# Side-chain swaps in a minibinder against an ABM domain-containing protein

The target is an ABM domain-containing protein from Poribacteria bacterium.

Target sequence: MSQYGTFYVVTAKHGVRPNRLKKFLLTEWFTALQSASGCLDVELWESQRSRGRYLVCELWESQEIYLQNSEKLWNEEKKDVFEKLNLYGTIQSN

Starting minibinder: RSAIREVLEAIERLAIRRDNRRELRDREVRDDAGVTIRMLEERPDDVVVYRARYPAPNGSTLVVIVEVDYRTRRKTLLDVEVER

Structure prediction before any mutation:
């Protein structure tokens, strides 16, 4: 069973201080991900040229676990955290 | 291993460990994981800007712009994008 890595870019919304989004990601967003069964690691990487632009990298035990537990996390268990992200930033999901 | 760490390790191996600027001025290079590295800009004081692309197993391509300071051997993540 192969580990599964996924990633996405989050950009601070207009009028949101970059450090505010960064703090939310490192605290509430990461705490939510770390609570999910099968989430092995999360990382935040910061763009130096584009202020308020962050790469989130997630590592999961497998793709199947990711598909099942990430959806449950954001639609059920930590829906409030998912919705709160919209106050700070926009996810580039493709 | 995360996608960004795959990319940063590829840059270390292909561009920095043996100072491969001469080859990278002329052509894009690729590692076994499919990471490609291309020189975008060569600046004074042994600083080079590279673009690296990683077509990750999840179907997305991670694109990073990295500045390398060859005097210190430090990498700085200048920018990041996700492509489909």
């Amino acid at each position: 069973m192969s580990q599964y890595g996924t990633f996405y870019v989050v950009t601070a919304k207009h009028g949101v201080r970059p450090n505010r989004l960064k703090k939310f990601l490192l605290t509430e967003w990461f705490t939510a991900l770390q609570s999910a069964s099968g989430c092995l690691d999360v990382e935040l990487w910061e763009s130096q040229r584009s202020r308020g632009r962050y790469l989130v990298c997630e590592l999961w035990e497998s793709q199947e676990i990711y598909l099942q537990n990430s959806e449950k996390l954001w639609n059920e268990e930590k829906k409030d955290v998912f919705e709160k992200l919209n106050l700070y930033g926009t996810i580039q999901s493709n | 291993r995360s996608a960004i760490r795959e990319v940063l390790e590829a840059i270390e191996r292909l561009a920095i460990r043996r100072d491969n600027r001469r080859e990278l001025r002329d052509r894009e290079v690729r590692d076994d994981a499919g990471v490609t590295i291309r020189m975008l800009e060569e600046r004074p004081d042994d600083v080079v800007v590279y673009r690296a692309r990683y077509p990750a197993p999840n179907g997305s391509t991670l694109v990073v712009i990295v500045e390398v300071d060859y005097r210190t051997r430090r990498k700085t993540l200048l920018d990041v994008e996700v492509e489909r």

All structures and all changes in binding described here are computational estimates, not measurements.

## Round 1: I4V+V63T

Predicted binding deteriorates after the binder swaps I4V+V63T. I4, in the first helix, rests against target W45, L55 and C57, and the shorter valine no longer reaches L55. Binder D79 and V82 also lose contact with target S50 and Y8, respectively. Thinner hydrophobic packing is a plausible cause, although V63T, off the interface in strand 4, may contribute. The starting sequence remains the working design.

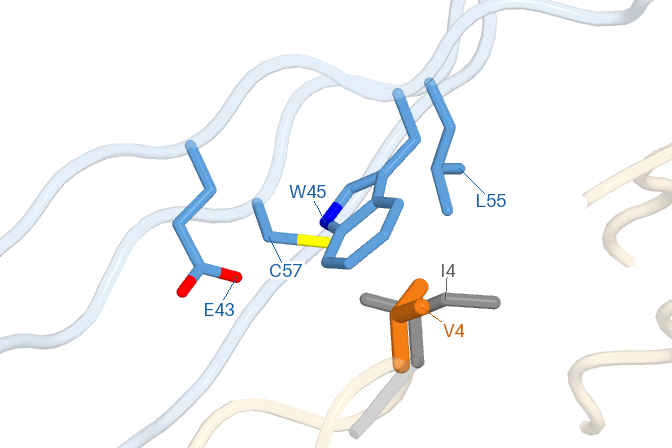
I4V beside target W45, L55 and C57, with the old side chain gray, the new one orange and target residues blue. In every panel, a dashed line is a polar contact in that particular model; the description keeps to bonds found in a majority of the models.

## Round 2: L8R+N58I

If L8R+N58I is tested, it should come out far behind the working design. Binder L8, in helix 1, lies against target W45, while loop residue N58 meets target Y4 and hydrogen-bonds to T6. The variant cannot be placed reliably on the target. Either the new charge at a hydrophobic contact or the loss of the hydrogen-bonding amide could be responsible.

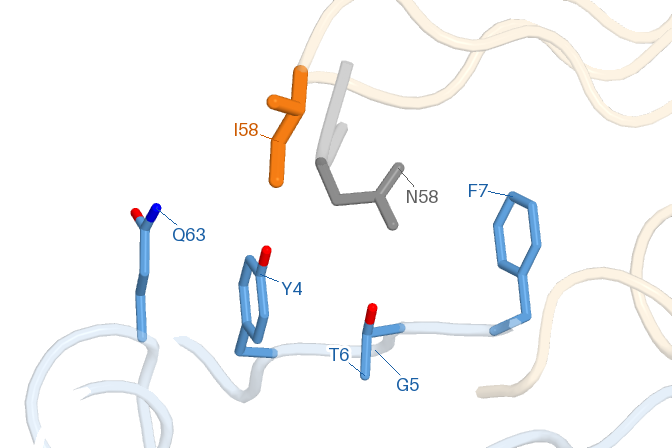
N58I laid onto the earlier design's pose, near target Y4, T6 and F7.

## Round 3: L8I+N58K+V80K

L8I+N58K+V80K is likely a large setback. Besides altering the same helix and loop positions, it replaces binder V80 in strand 5, whose side chain touches target L55 and whose backbone bonds to R53. No dependable complex emerges. Burying a charged lysine there could be costly, but its effect is not isolated.

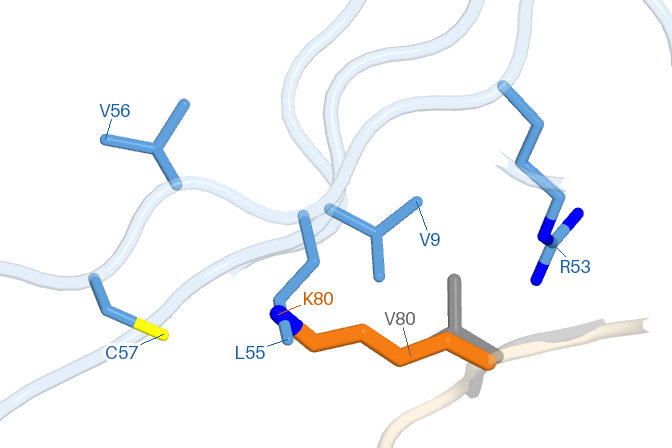
V80K laid onto the earlier design's pose, near target V9, R53 and L55.

## Round 4: V82W

The modelled interaction of the V82W variant loses much of the working design's strength. V82, in strand 5, sits against target F7 and Y8. With tryptophan the bound arrangement becomes uncertain, which suggests that the indole ring is too large for this site.

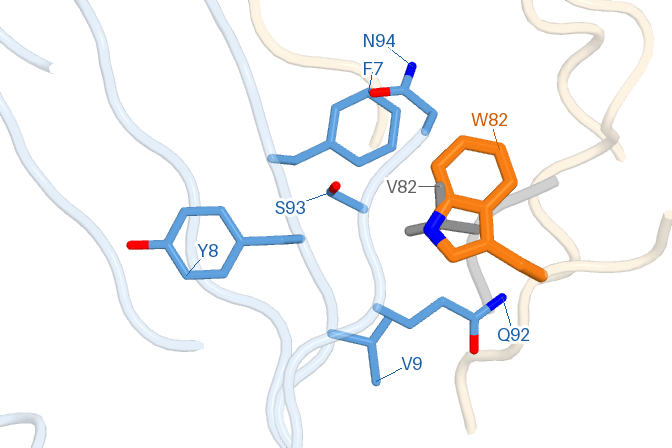
V82W near target F7, Y8, V9 and Q92.

## Round 5: S2I+L77Q+R84H

If we introduce S2I+L77Q+R84H, we expect much looser binding. Binder S2 hydrogen-bonds to target E43, L77 in strand 5 leans on target W45, and the terminal R84 touches target N94. The variant's contacts cannot be assigned. Removing the hydroxyl at position 2 and making position 77 polar are both possible liabilities.

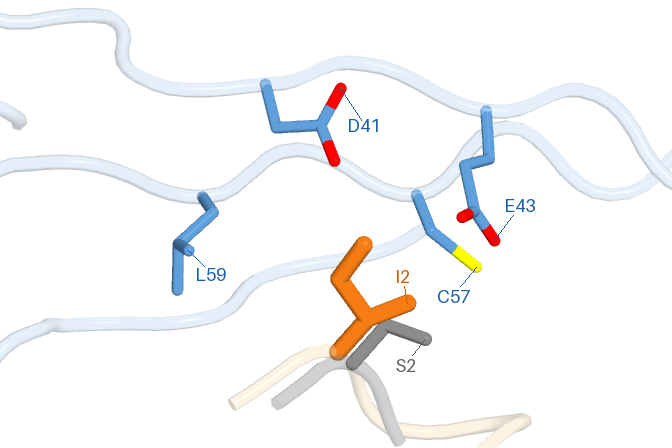
S2I near target D41, E43, C57 and L59.

## Round 6: L78R

Computed binding weakens after L78R. In strand 5, L78 makes backbone hydrogen bonds with target S47, Q48 and R49, and its side chain lies along R49. Arginine preserves the backbone bonds but trades that packing for a positive charge close to R49. Repulsion between the arginines probably explains the loss.

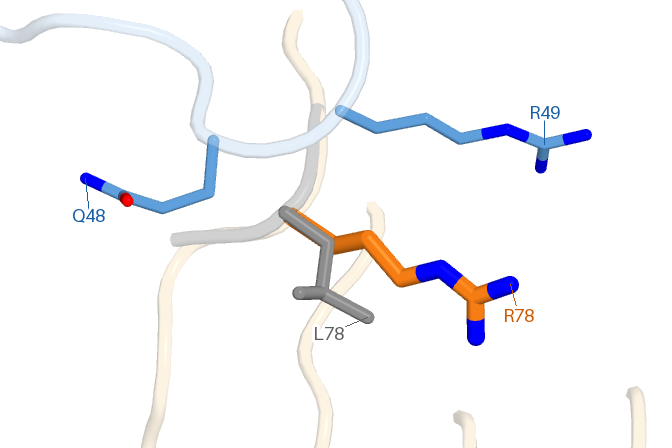
L78R beside target Q48 and R49.

## Round 7: A56I+S60V

A56I+S60V should fall well behind the working design. Binder A56 in strand 3 and S60 in strand 4 both touch target F7 with small side chains. The variant has no well-defined binding mode. Larger, β-branched residues may crowd the aromatic ring, though either swap could dominate.

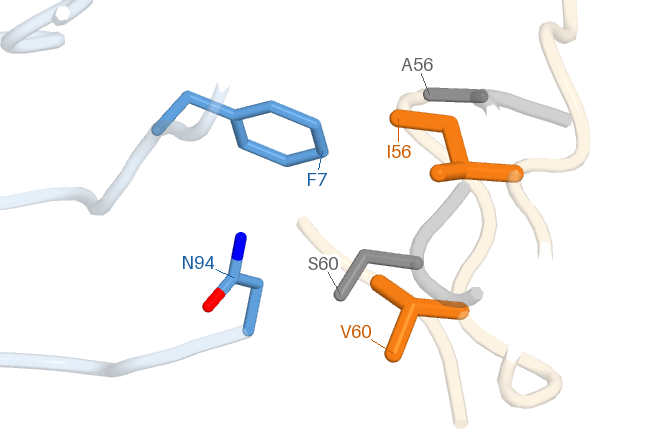
A56I and S60V near target F7 and N94.

## Round 8: I4L+N58D+E83R

I4L+N58D+E83R is probably a major step backward. Leucine reshapes the binder side chain that meets target W45, L55 and C57, and aspartate puts a charge near target Y4 and T6. Binder E83 has no lasting target contact. The new complex is too uncertain to show which swap matters.

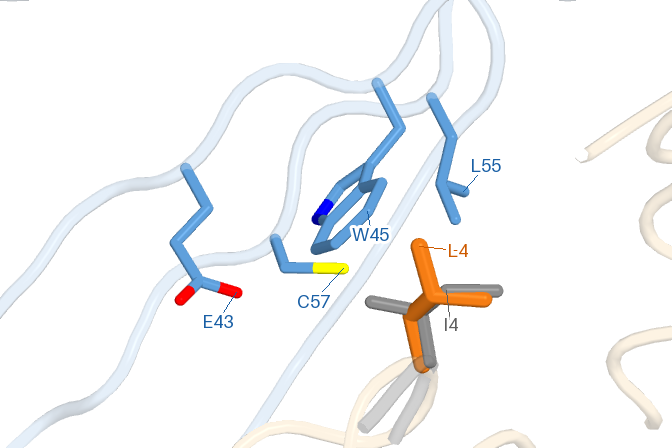
I4L near target W45, L55 and C57.

## Round 9: R1M+E6L

The predicted interaction of the R1M+E6L variant gains considerable strength over the working design. Binder residue 1 only grazes target Q3 and L59, before and after, and residue 6 in helix 1 stays free of the target. Binder R5 loses its contact with target W45, so the contacts do not explain the gain. An effect on the binder's own helix is conceivable. Both swaps enter the working design.

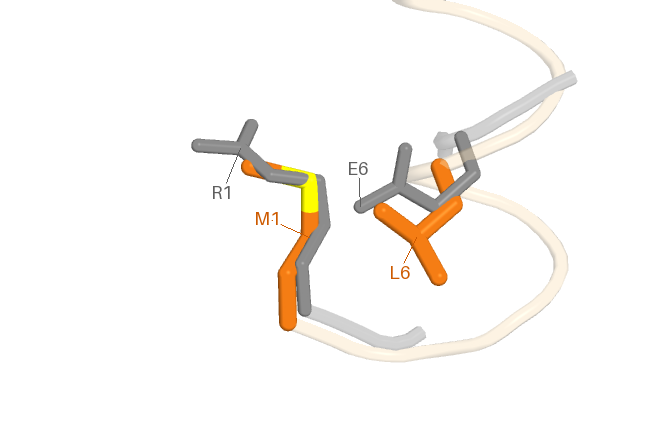
R1M and E6L, with no target residue near enough to draw.

## Round 10: D26V+E41T

With D26V+E41T, we expect far looser binding. Neither binder D26 in helix 2 nor E41 in strand 2 engages the target consistently, yet the variant finds no convincing placement. The contacts offer no explanation, and the cause may lie within the binder's fold.

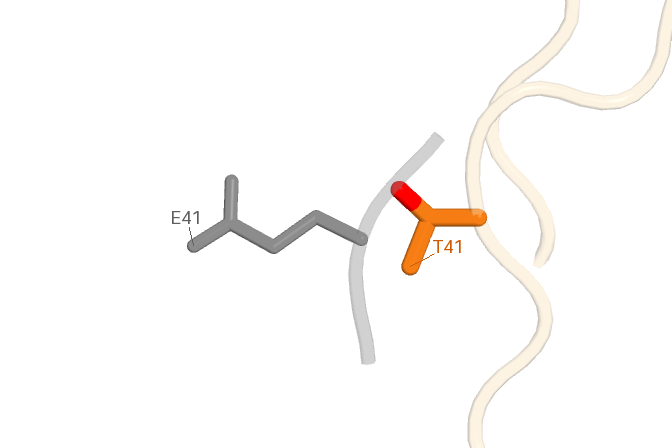
E41T, with no target residue within drawing range.

## Round 11: L8I+L77A+R84S

Predicted binding deteriorates sharply after L8I+L77A+R84S. Binder L8 and L77 both rest on target W45, and R84 reaches target N94. The variant's orientation is unresolved. Reshaping one leucine and truncating the other could leave the tryptophan poorly covered, although R84S may share the blame.

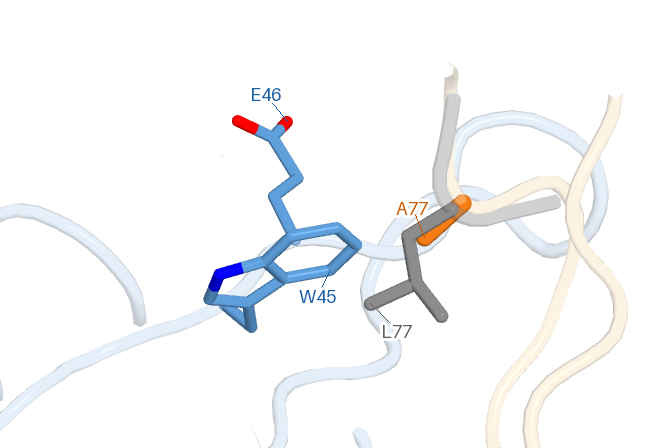
L77A near target W45 and E46.

## Round 12: L62F

If tested, L62F should trail the working design by a wide margin. L62, in strand 4, fits against target F7 and L55. Phenylalanine is also hydrophobic but yields no trustworthy complex, so its larger, rigid ring probably does not fit the space that leucine fills.

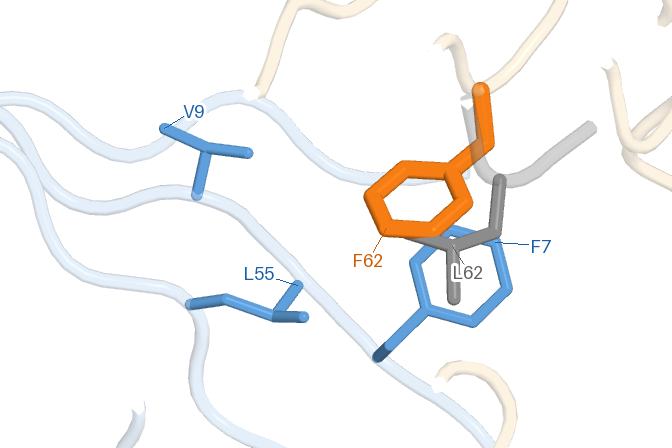
L62F near target F7, V9 and L55.

## Round 13: A3Y+R84I

A3Y+R84I is likely a severe setback. Binder A3, in helix 1, presents only a methyl group to target F7, while R84 lies against target N94. The new contacts are undetermined. Tyrosine may be too bulky beside F7, but its effect cannot be separated from that of R84I.

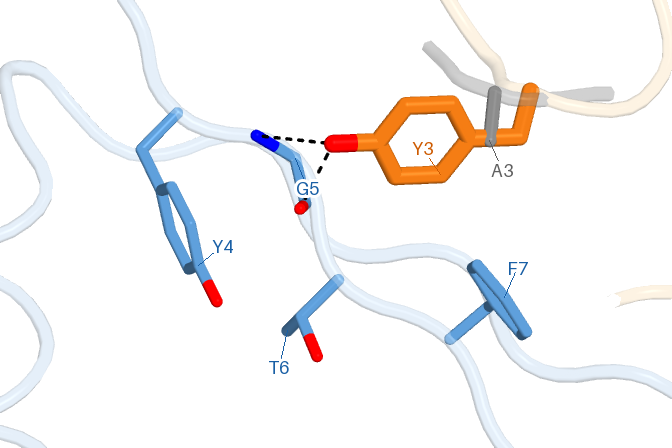
A3Y near target Y4, T6 and F7.

## Round 14: R5P+V82I

The R5P+V82I variant loses substantial computed strength against the working design. Proline removes the salt bridge from binder R5 to target E43 and may distort helix 1. Binder S2 also loses its hydrogen bond to E43, and S60 leaves target F7. Isoleucine at 82 keeps valine's contact with F7 and adds target V9 and Q92, including a backbone bond to the latter. The losses around the helix plausibly outweigh this extra packing.

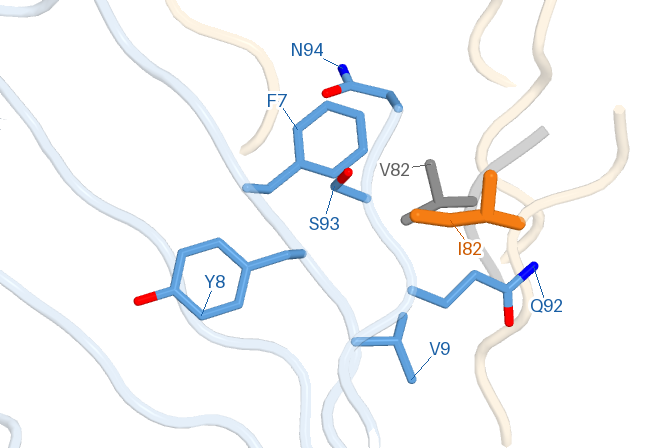
V82I near target F7, V9 and Q92.

## Round 15: L14Y

If we introduce L14Y, we expect tighter binding. This position in helix 1 makes no persistent target contact as either leucine or tyrosine, so direct contacts do not account for the result. L14Y joins R1M and E6L in the working design.

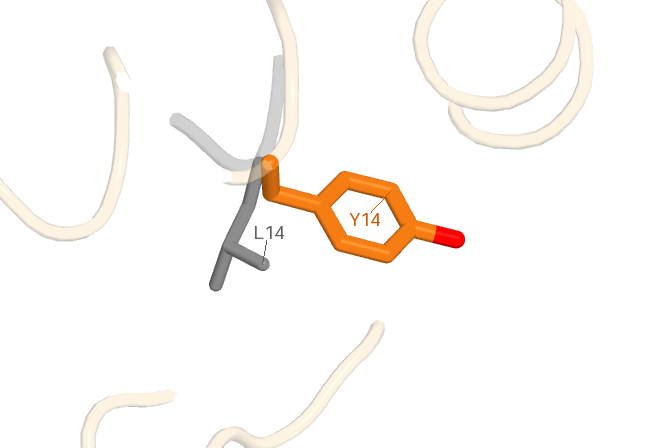
L14Y, with no target residue close enough to show.

## Round 16: L8V+L78Y+D79W

Modelled binding declines steeply after L8V+L78Y+D79W. Valine shortens the binder side chain facing target W45. In strand 5, aromatic rings replace L78, which lies along target R49, and D79, which now only brushes target S47, S50 and R53. Crowding at this polar loop is possible, but the variant cannot be positioned well enough to tell.

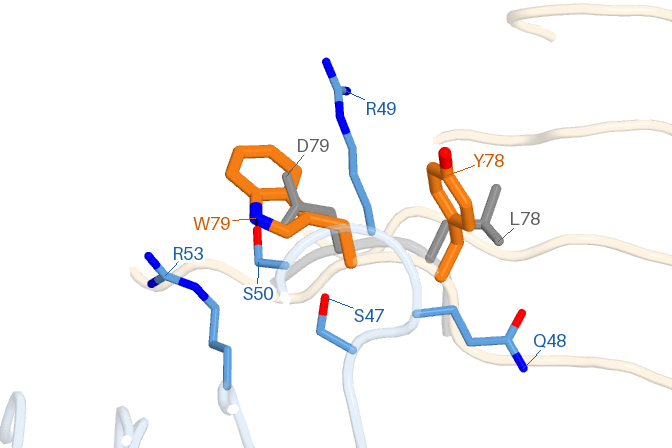
L78Y and D79W near target S47, Q48, R49, S50 and R53.

## Round 17: D79E

D79E should come out behind the working design. The longer glutamate turns aspartate's marginal contacts into hydrogen bonds with target S47 and S50 and a salt bridge with R53. Elsewhere, binder N58 gains contact with target F7, while binder V80 loses target V9. The new polar bonds may not repay their desolvation cost and the lost packing.

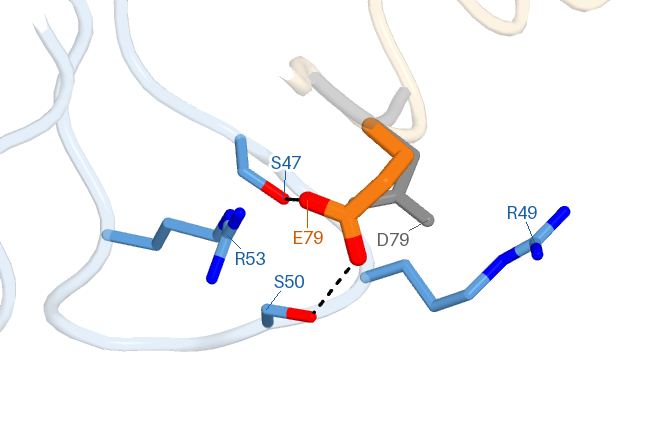
D79E near target S47, R49, S50 and R53.

## Round 18: M1R+D79E+V82I

M1R+D79E+V82I is likely a large setback. Restoring arginine at binder position 1 removes a faint contact with target Q3 and L59. E79 again bonds to target S47, S50 and R53, and binder V80 again parts from target V9. I82 extends valine's contact from target F7 to Y8 and V9. Reversing part of round 9 may add to the cost of D79E, but M1R is not tested alone.

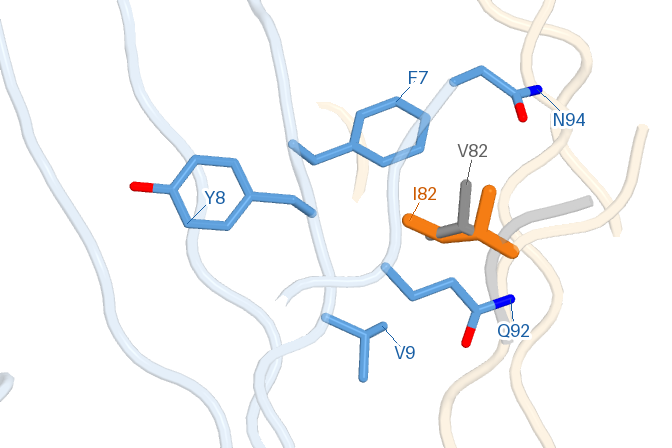
V82I near target F7, Y8, V9 and N94.

## Round 19: S2T+D79E+V82I

The predicted interaction of the S2T+D79E+V82I variant gains strength over the working design. Threonine at binder position 2 exchanges serine's hydrogen bond to target E43 for packing against C57. E79 now forms its salt bridge with target R49, and I82 covers target F7, Y8 and V9. Binder Y54 and L77 also gain contact with target F7 and E46, respectively.

This variant differs from that of round 18 only in keeping M1 and carrying T2, so the binder's N-terminus appears to matter, although no single swap can be credited. All three swaps are kept.

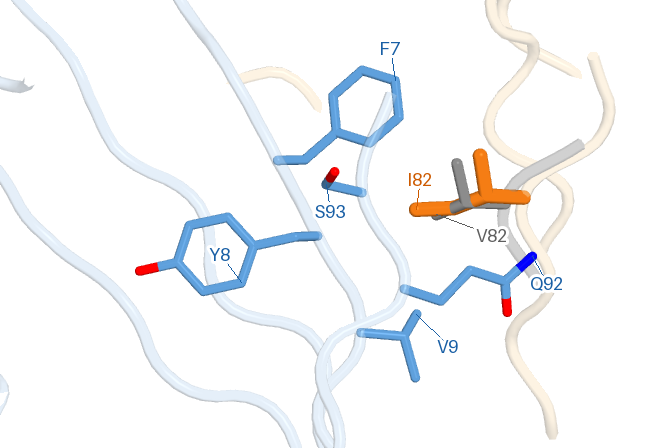
V82I near target F7, Y8, V9 and Q92.

## The combined design: R1M+S2T+E6L+L14Y+D79E+V82I

The round 19 variant is the best overall. It is predicted to bind far better than the starting minibinder, and its interface is modelled with confidence.

Final sequence: MTAIRLVLEAIERYAIRRDNRRELRDREVRDDAGVTIRMLEERPDDVVVYRARYPAPNGSTLVVIVEVDYRTRRKTLLEVEIER

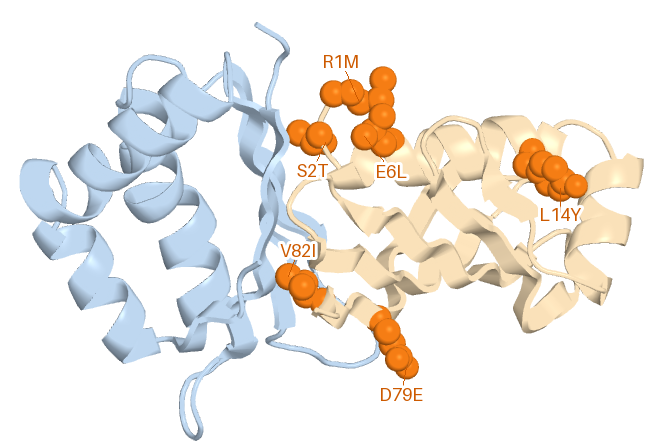
The whole final complex, with the target pale blue, the binder pale orange and side chains that differ from the start as orange spheres.

## What the predictions favor

The predictions favor closely fitted, mostly aliphatic side chains over the target's hydrophobic surface of F7, V9, W45, L55 and C57. Binder I4, L8 and L77 cover W45, L62 spans F7 and L55, and V80 meets V9 and L55. Binder positions 3 and 56, beside F7, and nearby position 60 are best left small, although that evidence comes from combined swaps. Position 82 accommodates valine or isoleucine. Phenylalanine at 62 and tryptophan at 82 each carry a large predicted penalty.

Around this core, the favored design keeps backbone hydrogen bonds from binder residues 77 and 78 to the target's S47–R49 loop. It also pairs opposite charges: binder R5 with target E43, binder E81 with target R53, and binder E79 with target R49. E79 is unfavorable alone and appears in an improved design only alongside T2 and I82. M1 with L6, and separately Y14, improve predicted binding for reasons the contacts do not reveal.

The predictions argue against aromatic bulk in the snug hydrophobic sites and against a positive charge at binder position 78. Less directly, they also disfavor proline at position 5 and shorter or polar replacements for the residues covering target W45.